# Designing a minibinder for an arginine-rich, glycine-lined site on octanoyltransferase

The difficulty with this site is that it asks for two kinds of chemistry at once. Several arginines line it, offering positive charge and long, flexible side chains. Between them lie greasy patches of proline, isoleucine, valine and leucine, along with glycine-rich stretches where the target shows mostly backbone. A binder has to answer the charge without wasting the greasy surface, and fit closely where there is little side chain to grip.

The target is octanoyltransferase from Gammaproteobacteria, an enzyme that transfers octanoyl groups during lipoate synthesis. The binder is a 63-residue minibinder. Every structure here is a model, and every effect reported is read from a structure prediction model's score for the interface, not from an experiment.

Target sequence: MTSRLIVRHLDQQPYQNTWDQMKSFNEQRDKNTPDELWILEHDAVYTQGLAGKPEHILRTCEIPIVQTDRGGQVTYHGPGQLMLYTLFDIKRLGIGPRRLVSQLEQSLIDYLSTLGINAQGDPQAPGVYVHDAKIASIGLRIRRGCSYHGLALNVSLDTSPFQAINPCGFKGLAITQIAAYTPTTTVNEVKTKVVPHILNHFGYSEHTLYQNRLRQHQDDQYNAL

Starting design: DEFDFLDDWFESLDEVLDFIRRHKLDAEFDEEENAYSFWYENNEIFVYVGPDDDFDIEIFINF

The predicted pose of the binder on its target:
Amino acid sequence: MTSRLIVRHLDQQPYQNTWDQMKSFNEQRDKNTPDELWILEHDAVYTQGLAGKPEHILRTCEIPIVQTDRGGQVTYHGPGQLMLYTLFDIKRLGIGPRRLVSQLEQSLIDYLSTLGINAQGDPQAPGVYVHDAKIASIGLRIRRGCSYHGLALNVSLDTSPFQAINPCGFKGLAITQIAAYTPTTTVNEVKTKVVPHILNHFGYSEHTLYQNRLRQHQDDQYNAL
Amino acid sequence: DEFDFLDDWFESLDEVLDFIRRHKLDAEFDEEENAYSFWYENNEIFVYVGPDDDFDIEIFINF
Repeated sequence: MTSRLIVRHLDQQPYQNTWDQMKSFNEQRDKNTPDELWILEHDAVYTQGLAGKPEHILRTCEIPIVQTDRGGQVTYHGPGQLMLYTLFDIKRLGIGPRRLVSQLEQSLIDYLSTLGINAQGDPQAPGVYVHDAKIASIGLRIRRGCSYHGLALNVSLDTSPFQAINPCGFKGLAITQIAAYTPTTTVNEVKTKVVPHILNHFGYSEHTLYQNRLRQHQDDQYNAL
Repeated sequence: DEFDFLDDWFESLDEVLDFIRRHKLDAEFDEEENAYSFWYENNEIFVYVGPDDDFDIEIFINF
């Protein structure tokens, strides 16, 4: 049976609405629902995970703080950071949580290599790193074998908001981005070129791309296209 | 072959309890949340026990 992935390019979205939609998708999906990959940017926002401690918010500013249901501590999202939300049924994929994380990391590592950026994972700290600086963060919640939340890939953003927090609870964690290595690489380029690496690592043989729309009932049906 | 939580997915609460026992994990049960919590390989894991022996597993992977 071929695995099918629905890819959604959602442009720039408010965090709260997107999070509400991910929760709804996770609750309503069943064994026949195709996996989805949502690719977007957020308006500037700090997100606090369930383990979040107030001490990792170092100062207040205009950027709103949203308490979320993902794991981990506080982090930042904003324009120029590409969100890759992975709505995958890992039981159907035949993988466990460890392989989900490592395959997501390797997908980004392989893509970054095409840009001449040599990145690696860290067995002790999920994410993608160039030397000691984090270029992509991973935060997941897996319920009933189905994931949501996902990856935050730093492409070309203002990193100064990270100065107001200890990102992921780590004091002094260095943050980097694609633009530090290839200044002409754009979010629009990355959102297209990263997808084949994810398809390949997860074995998706078919995919459908939607622009600026979320799931509708007809997306679940096979047709004679 | 010995089941490893992070290489597969639990199919039942009995599998979760057996895994905790076999690995001698320091699991706590929170009666207010009706959930087991424990750490395994630097991941914090919560297993929520629902009505009719239903359950949900959450894994938190930090940014």

In the starting model, the binder's Asp4, Asp7 and Glu41 all formed salt bridges with target Arg98. Binder Leu6 and Trp9 covered the greasy surface around target Pro97. The binder's last strand, residues 56 to 61, ran along target Arg141, Arg143 and Arg144, and its C-terminal Phe63 sat among target Arg70, Ile138, Gly139 and Cys168. Substitutions were tried in turn, each on the best design so far.

## Leu6Val + Ile61Glu + Phe63Pro

This design trimmed a loop leucine, put a charge on the last strand and replaced the terminal phenylalanine. The modelled interface deteriorated, and the starting design stayed in place. Leu6 had packed on target Pro97 and Arg98, Ile61 on Val101 and Leu140, and Phe63 on a broad patch including Ile138 and Cys168. The variant's placement was too uncertain to read new contacts. Glutamate's charge probably suits the greasy Val101 and Leu140 poorly, but the three substitutions cannot be separated.

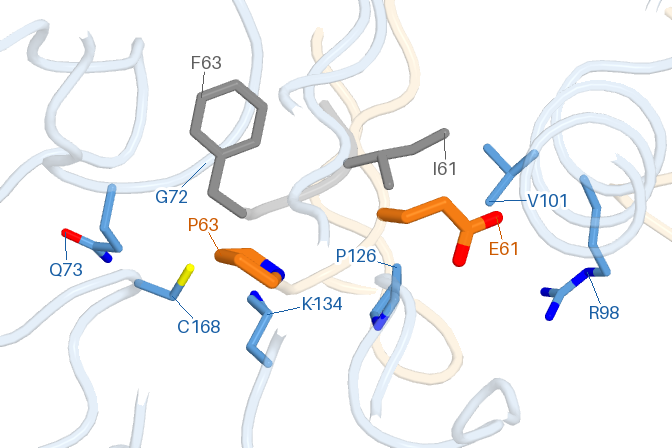
Close-up of Phe63Pro and Ile61Glu, with the old side chains in gray, the new ones in orange and target residues including Arg98, Val101, Lys134 and Cys168 in blue. Each close-up shows one of several predicted models, with close polar atoms joined by dashes; the text follows the consensus of the predictions, so the two can differ.

## Leu6Phe

Here the same loop leucine became a larger aromatic, with nothing else altered. The computed effect was neutral, so the substitution was not carried forward. Leu6 had packed on target Pro97 and Arg98, and its backbone had hydrogen-bonded to the backbone of Arg98. Phe6 packed on Ile90 and Gly96 instead, without that hydrogen bond, and binder Trp9 lost its packing on Ile142. The new greasy contacts may have roughly paid for the old ones.

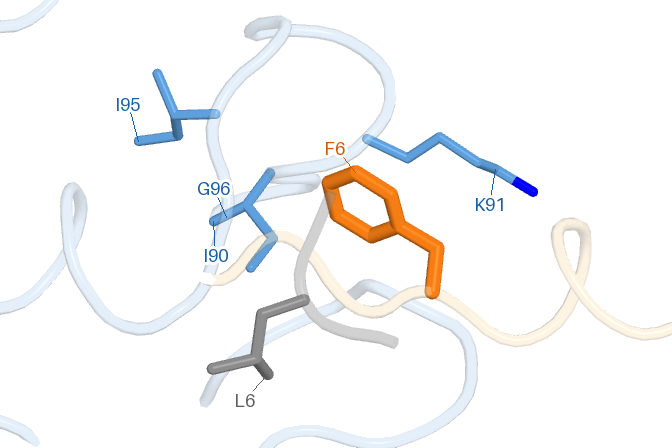
Close-up of Leu6Phe, with the old binder laid onto the new pose and target Ile90, Lys91, Ile95 and Gly96 shown.

## Glu41Gln

This single substitution removed a negative charge from a binder loop while keeping the side chain's length. It was expected neither to help nor to hurt, and the best design so far was kept. Glu41 had formed a salt bridge with target Arg98, whereas Gln41 made no lasting contact with the target. One likely reason the loss cost so little is that binder Asp4 and Asp7 also offered negative charge to Arg98.

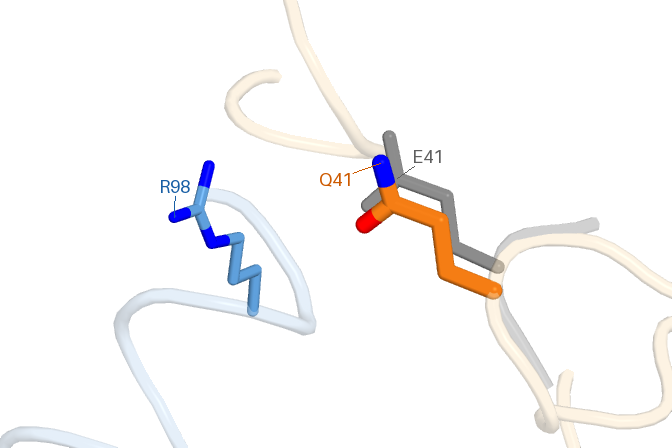
Close-up of Glu41Gln beside target Arg98.

## Asn42Ala + Ile59Asp

One substitution shortened a loop side chain, and the other placed an acid on the last strand. The pair underperformed in silico and was dropped. Asn42 had only brushed target Gln124, while Ile59 had packed on Pro97. No trustworthy placement emerged for the variant, so its contacts cannot be compared. A charged aspartate is a poor chemical match for a proline surface, which may account for the result, though Asn42Ala was not tested separately.

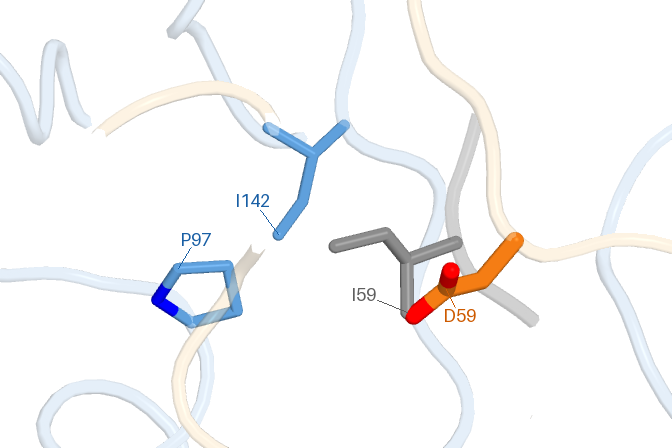
Close-up of Ile59Asp, with the variant laid onto the earlier design's pose near target Pro97 and Ile142.

## Glu11Ile + Phe63Ile

This design exchanged an acid near the binder's start for isoleucine and made the terminal residue a smaller, non-aromatic one. The modelled interface came out essentially level, and neither substitution was kept. Glu11 had touched target Lys91 only lightly, and Ile11 held no stable contact. Ile63 still packed on Ile138, Gly139 and Cys168 but gave up Arg70, Thr75 and Ser137. The retained greasy core of that contact may be why the smaller side chain was tolerated.

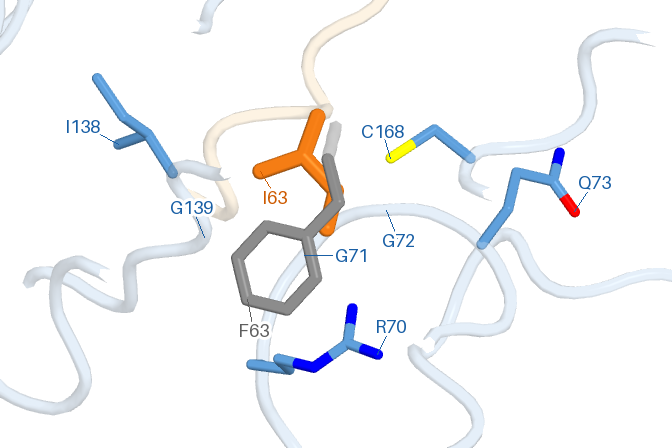
Close-up of Phe63Ile among target residues including Arg70, Gly72, Ile138 and Cys168.

## Asp7Phe + Asp56Gly

Both substitutions removed an aspartate, one from the loop before Trp9 and one from the start of the last strand. The combination was computed to be unfavorable, and the best design so far did not change. Asp7 had formed a salt bridge with target Arg98, and its backbone had bonded to that of Gly96. Asp56 had paired with Arg143, packed on Arg144 and hydrogen-bonded to the Arg144 backbone. The model was unsure where the variant sat. Two acids that faced arginines were gone, a plausible cause, but the design does not show which mattered more.

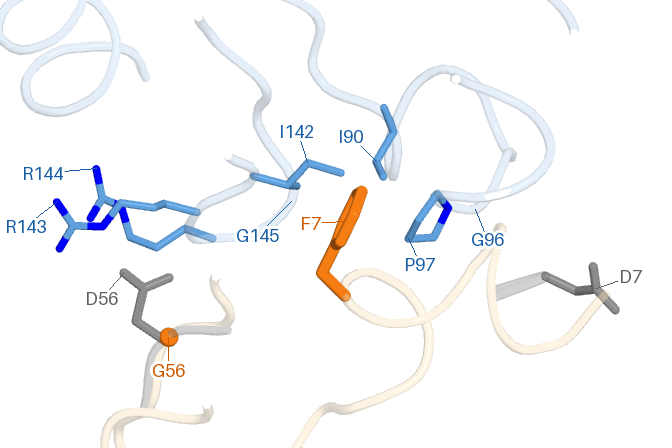
Close-up of Asp7Phe and Asp56Gly, with the variant laid onto the earlier design's pose near target residues including Gly96, Pro97, Arg143 and Arg144.

## Phe38Leu + Asp56Tyr

A strand phenylalanine became leucine, and Asp56, facing the arginines, became tyrosine. This design strongly outperformed its predecessor in silico, and both substitutions were carried forward. Residue 38 made no steady target contact before or after. At position 56, the salt bridge with target Arg143 gave way to a hydrogen bond, and Tyr56 packed on both Arg143 and Arg144. A broad aromatic ring can cover arginine side chains while its hydroxyl stays polar, which probably helped, although Phe38Leu could have contributed within the binder.

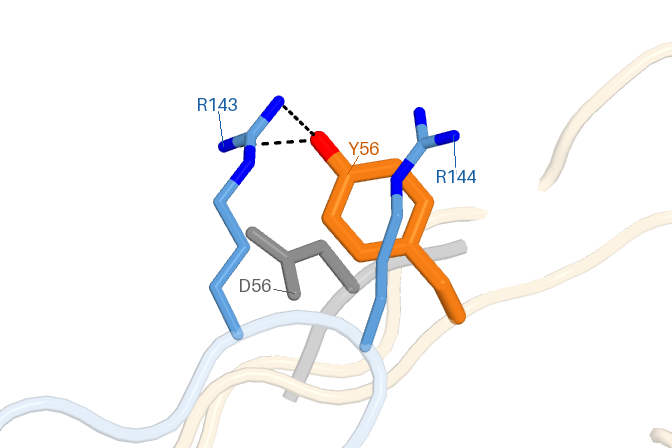
Close-up of Asp56Tyr beside target Arg143 and Arg144.

## Glu58Asp + Asn62Gly

This design shortened an acid on the last strand and removed the side chain of Asn62, next to the C-terminus. The modelled interface improved, and both substitutions joined the best design so far. Glu58 had bridged target Arg141 and Arg143; Asp58 kept the bridge to Arg141 and still packed on Arg143. Asn62 had hydrogen-bonded to the backbone of Gly72, and Gly62 only grazed the glycines there. Nearby, Phe63 gained packing on Ala125 and Phe170, and Ile61 on Pro97. Less bulk at position 62 may have let the chain end settle differently, but the two substitutions were not separated.

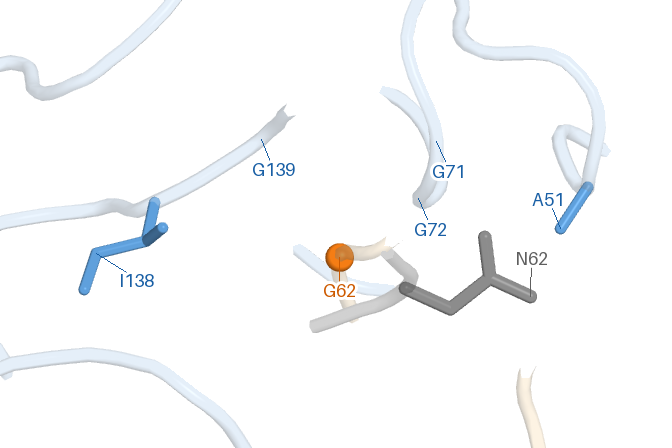
Close-up of Asn62Gly near target Ala51, Gly71, Gly72, Ile138 and Gly139.

## Glu41Phe + Phe63Tyr

Here a loop acid became an aromatic, and the terminal phenylalanine gained a hydroxyl. The pair was expected to reduce affinity sharply, and it was rejected. Glu41 had bridged target Arg98, which Phe41 merely skimmed. Tyr63 kept its packing on Ala125, Pro126 and Phe170 but lost Cys168. Binder Asp4 also lost its salt bridge with Arg98, and Leu6 its packing there. Loss of negative charge around Arg98 is a reasonable suspect, though Phe63Tyr cannot be cleared.

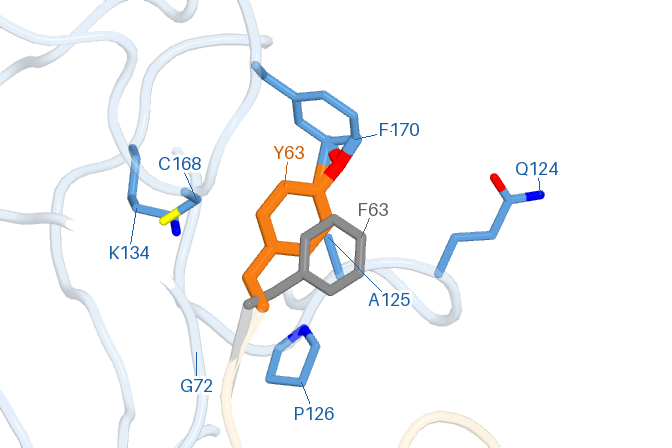
Close-up of Phe63Tyr among target residues including Ala125, Pro126, Cys168 and Phe170.

## Phe63Gln

Tested alone, this substitution swapped the terminal aromatic for a polar amide. It was computed to be favorable and was kept. Phe63 had packed on target Ala125, Pro126, Cys168 and Phe170. Gln63 held on to all of these except Pro126, and its backbone gained a hydrogen bond with the backbone of Gln73. The surroundings also include polar Tyr129 and Lys134, so an uncharged polar side chain may simply suit this mixed pocket better.

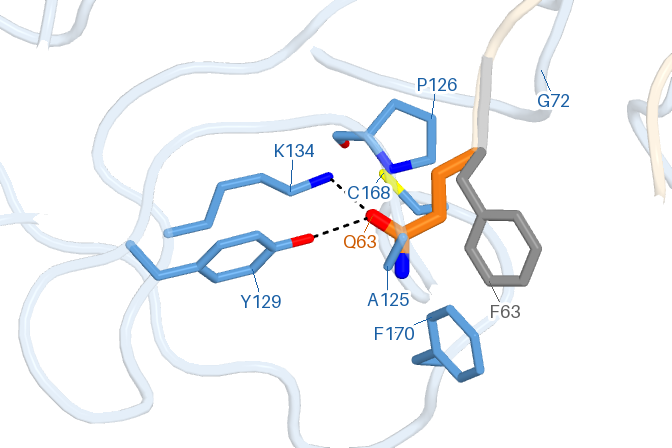
Close-up of Phe63Gln near target residues including Ala125, Tyr129, Lys134 and Cys168.

## Trp9Glu + Gln63Asn

The loop tryptophan became an acid, and the terminal amide was shortened by one carbon. The modelled interface deteriorated severely, and the best design so far stood. Trp9 had packed on target Ile90, Lys91, Pro97 and Gly145 and hydrogen-bonded to the backbone of Ile95; Glu9 kept no steady contact. Asn63, by contrast, gained hydrogen bonds to Tyr129, Lys134 and the backbone of Pro126. Losing the large aromatic anchor is the likelier cause, though the two changes came together.

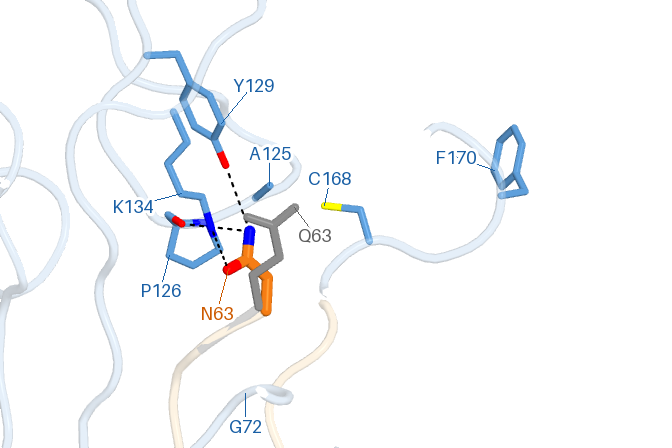
Close-up of Gln63Asn, from the design that also carried Trp9Glu, near target residues including Pro126, Tyr129 and Lys134.

## Glu44Leu + Gln63Asn

Asn63 returned, this time with a strand acid changed to leucine. The design matched the best so far without surpassing it, so neither substitution was adopted. Glu44 had just reached target Leu50, and Leu44 packed on it. Asn63 again hydrogen-bonded to Tyr129, Lys134 and the Pro126 backbone. These look like gains, yet the predicted interface was no stronger, and the contacts do not say why.

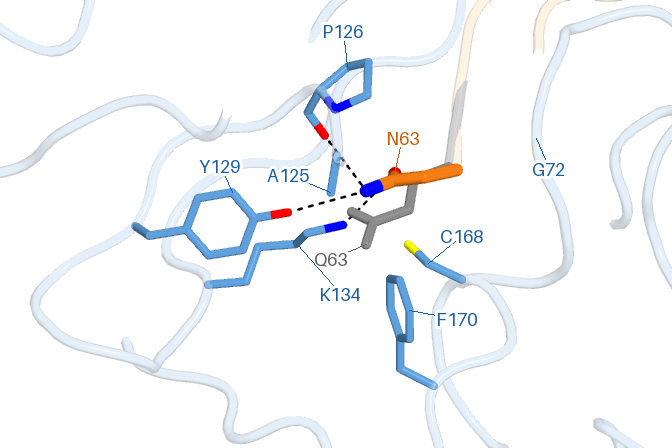
Close-up of Gln63Asn, from the design that also carried Glu44Leu, near target residues including Pro126, Tyr129 and Lys134.

## Asp8Glu + Gln63Asn

Asn63 was now paired with a slightly longer acid at loop position 8. This combination was expected to hurt badly, and it was set aside. Asp8 had only grazed target Gly96, and Glu8 had no lasting contact. The larger losses were next door: Asp7 lost its salt bridge with Arg98, Leu6 its backbone hydrogen bond there, and Trp9 its bond to the Ile95 backbone. The extra length at position 8 may have disturbed this loop.

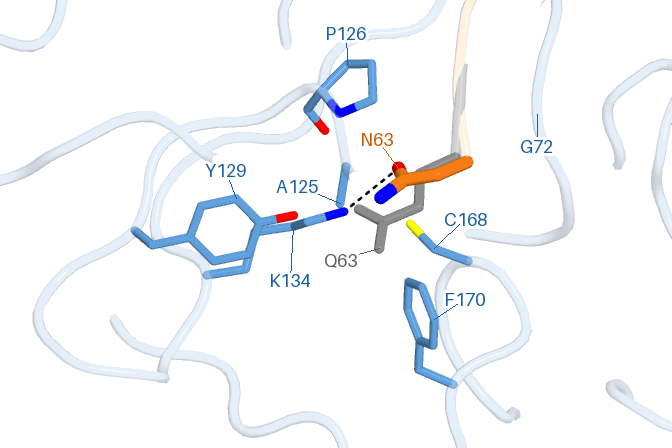
Close-up of Gln63Asn, from the design that also carried Asp8Glu, near target residues including Pro126, Lys134 and Phe170.

## Asp8Leu + Glu41Ser

This design removed two acids, giving position 8 a greasy side chain and position 41 a short polar one. It underperformed in silico by a wide margin and went no further. Leu8 made no steady contact, while Ser41 replaced the salt bridge to target Arg98 with a hydrogen bond. Asp7 lost its own bridge to Arg98, and Trp9 its packing on Pro97. Weaker charge pairing at Arg98 probably contributed, but the share of each substitution is unknown.

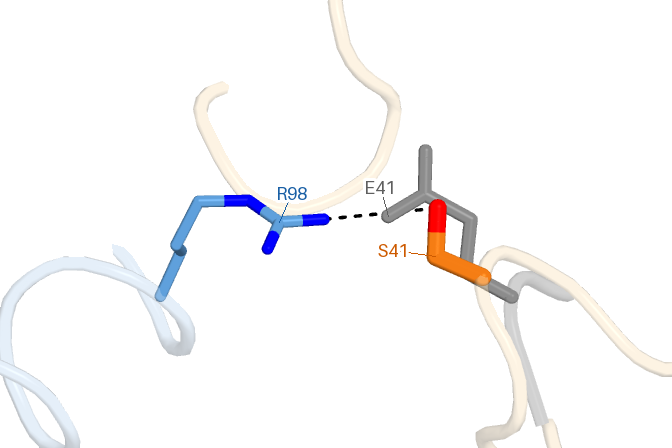
Close-up of Glu41Ser beside target Arg98.

## Asp4Asn + Phe60Ile

One substitution neutralized a loop acid, and the other replaced a strand aromatic with isoleucine. The predicted interface barely moved, and the best design so far was retained. Asn4 only brushed target Arg98, where Asp4 had formed a salt bridge. Ile60 still packed on Leu50 and Arg141 but not on Asp69. Asp58 meanwhile gained a salt bridge with Arg143, which may have offset some of the loss.

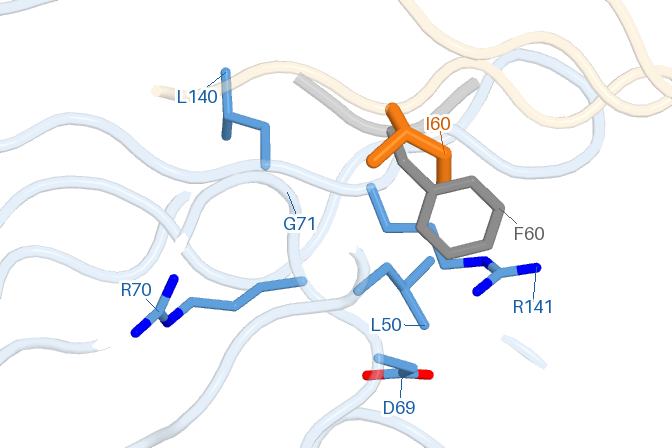
Close-up of Phe60Ile near target residues including Leu50, Asp69, Leu140 and Arg141.

## Phe3Pro + Ile57Leu + Gln63Asn

Asn63 was tried once more, with a proline near the N-terminus and a leucine on the last strand. This version was expected to enhance affinity, and all three substitutions were carried forward. Residue 3 touched nothing on the target before or after, and residue 57 kept its backbone hydrogen bond with Arg144. Asn63 kept the backbone bond with Gln73, packed on Ala125, Pro126 and Cys168, and hydrogen-bonded to Lys134. That added polar contact may have helped, but Asn63 had brought no gain beside Glu44Leu, so its partners may matter too.

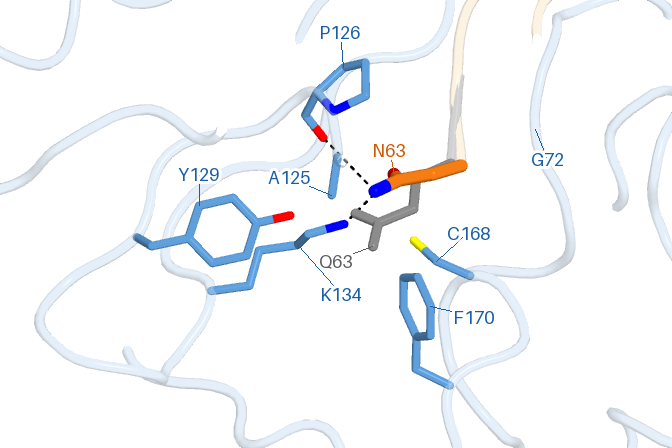
Close-up of Gln63Asn, from the design that also carried Phe3Pro and Ile57Leu, near target residues including Ala125, Pro126, Lys134 and Cys168.

## Leu6Tyr + Phe60Val

The loop leucine became tyrosine, and the strand phenylalanine was cut back to valine. The modelled interface was far weaker, and the substitutions were discarded. Tyr6 kept Leu6's listed contacts with target Pro97 and Arg98. Val60 lost only Asp69, as Ile60 had done without harm, and Ile61 lost Pro97. Those modest changes do not explain so large a drop.

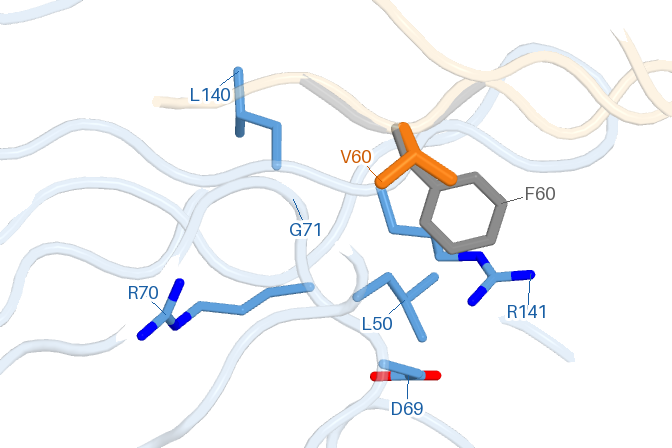
Close-up of Phe60Val near target residues including Leu50, Asp69, Leu140 and Arg141.

## The final design

The best design overall was the one carrying Phe3Pro, Phe38Leu, Asp56Tyr, Ile57Leu, Glu58Asp, Asn62Gly and Phe63Asn relative to the start. Its predicted interface was far stronger than the starting design's.

Final design: DEPDFLDDWFESLDEVLDFIRRHKLDAEFDEEENAYSLWYENNEIFVYVGPDDDFYLDIFIGN

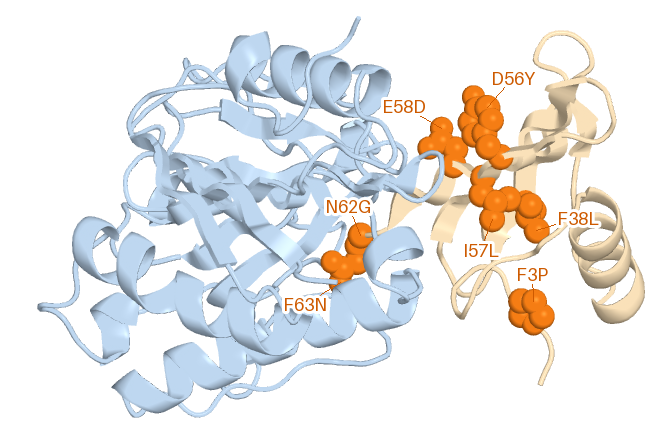
The whole final complex, with the target in pale blue, the binder in pale orange and the side chains that differ from the start as orange spheres.

## What this target wants from a binder

The predictions favor a large aromatic at position 9, where Trp9 covers target Ile90, Pro97 and Gly145. Its replacement by glutamate came with a severe drop, alongside an Asn63 that did no such harm in other designs. Leucine at position 6 remains the safest choice: phenylalanine was neutral, while valine and tyrosine appeared only in losing combinations. Greasy side chains also look right at positions 59 and 61, where acids featured in weaker designs.

Around target Arg98, negative charge appears useful but partly redundant. Glu41Gln alone cost nothing, and Asp4Asn was tolerated beside Phe60Ile, yet several poor designs had lost salt bridges there. Keeping Asp7 and Glu41 is the cautious reading. Asp8 deserves caution as well, since both of its replacements sat in much weaker designs, despite its slight contact.

Along target Arg141, Arg143 and Arg144, the favored pattern is tyrosine at position 56 and a short acid at position 58, though each arrived with a partner. At position 60, isoleucine was tolerated, but the case against valine is clouded by Leu6Tyr.

At the C-terminus, a small uncharged amide is favored. Glutamine helped by itself, and asparagine succeeded in one combination. Glycine at position 62 suits the nearby target glycines in the best models, with the same caveat about partners. What to avoid, on this evidence, is charge against the greasy patches and the loss of the Trp9 anchor.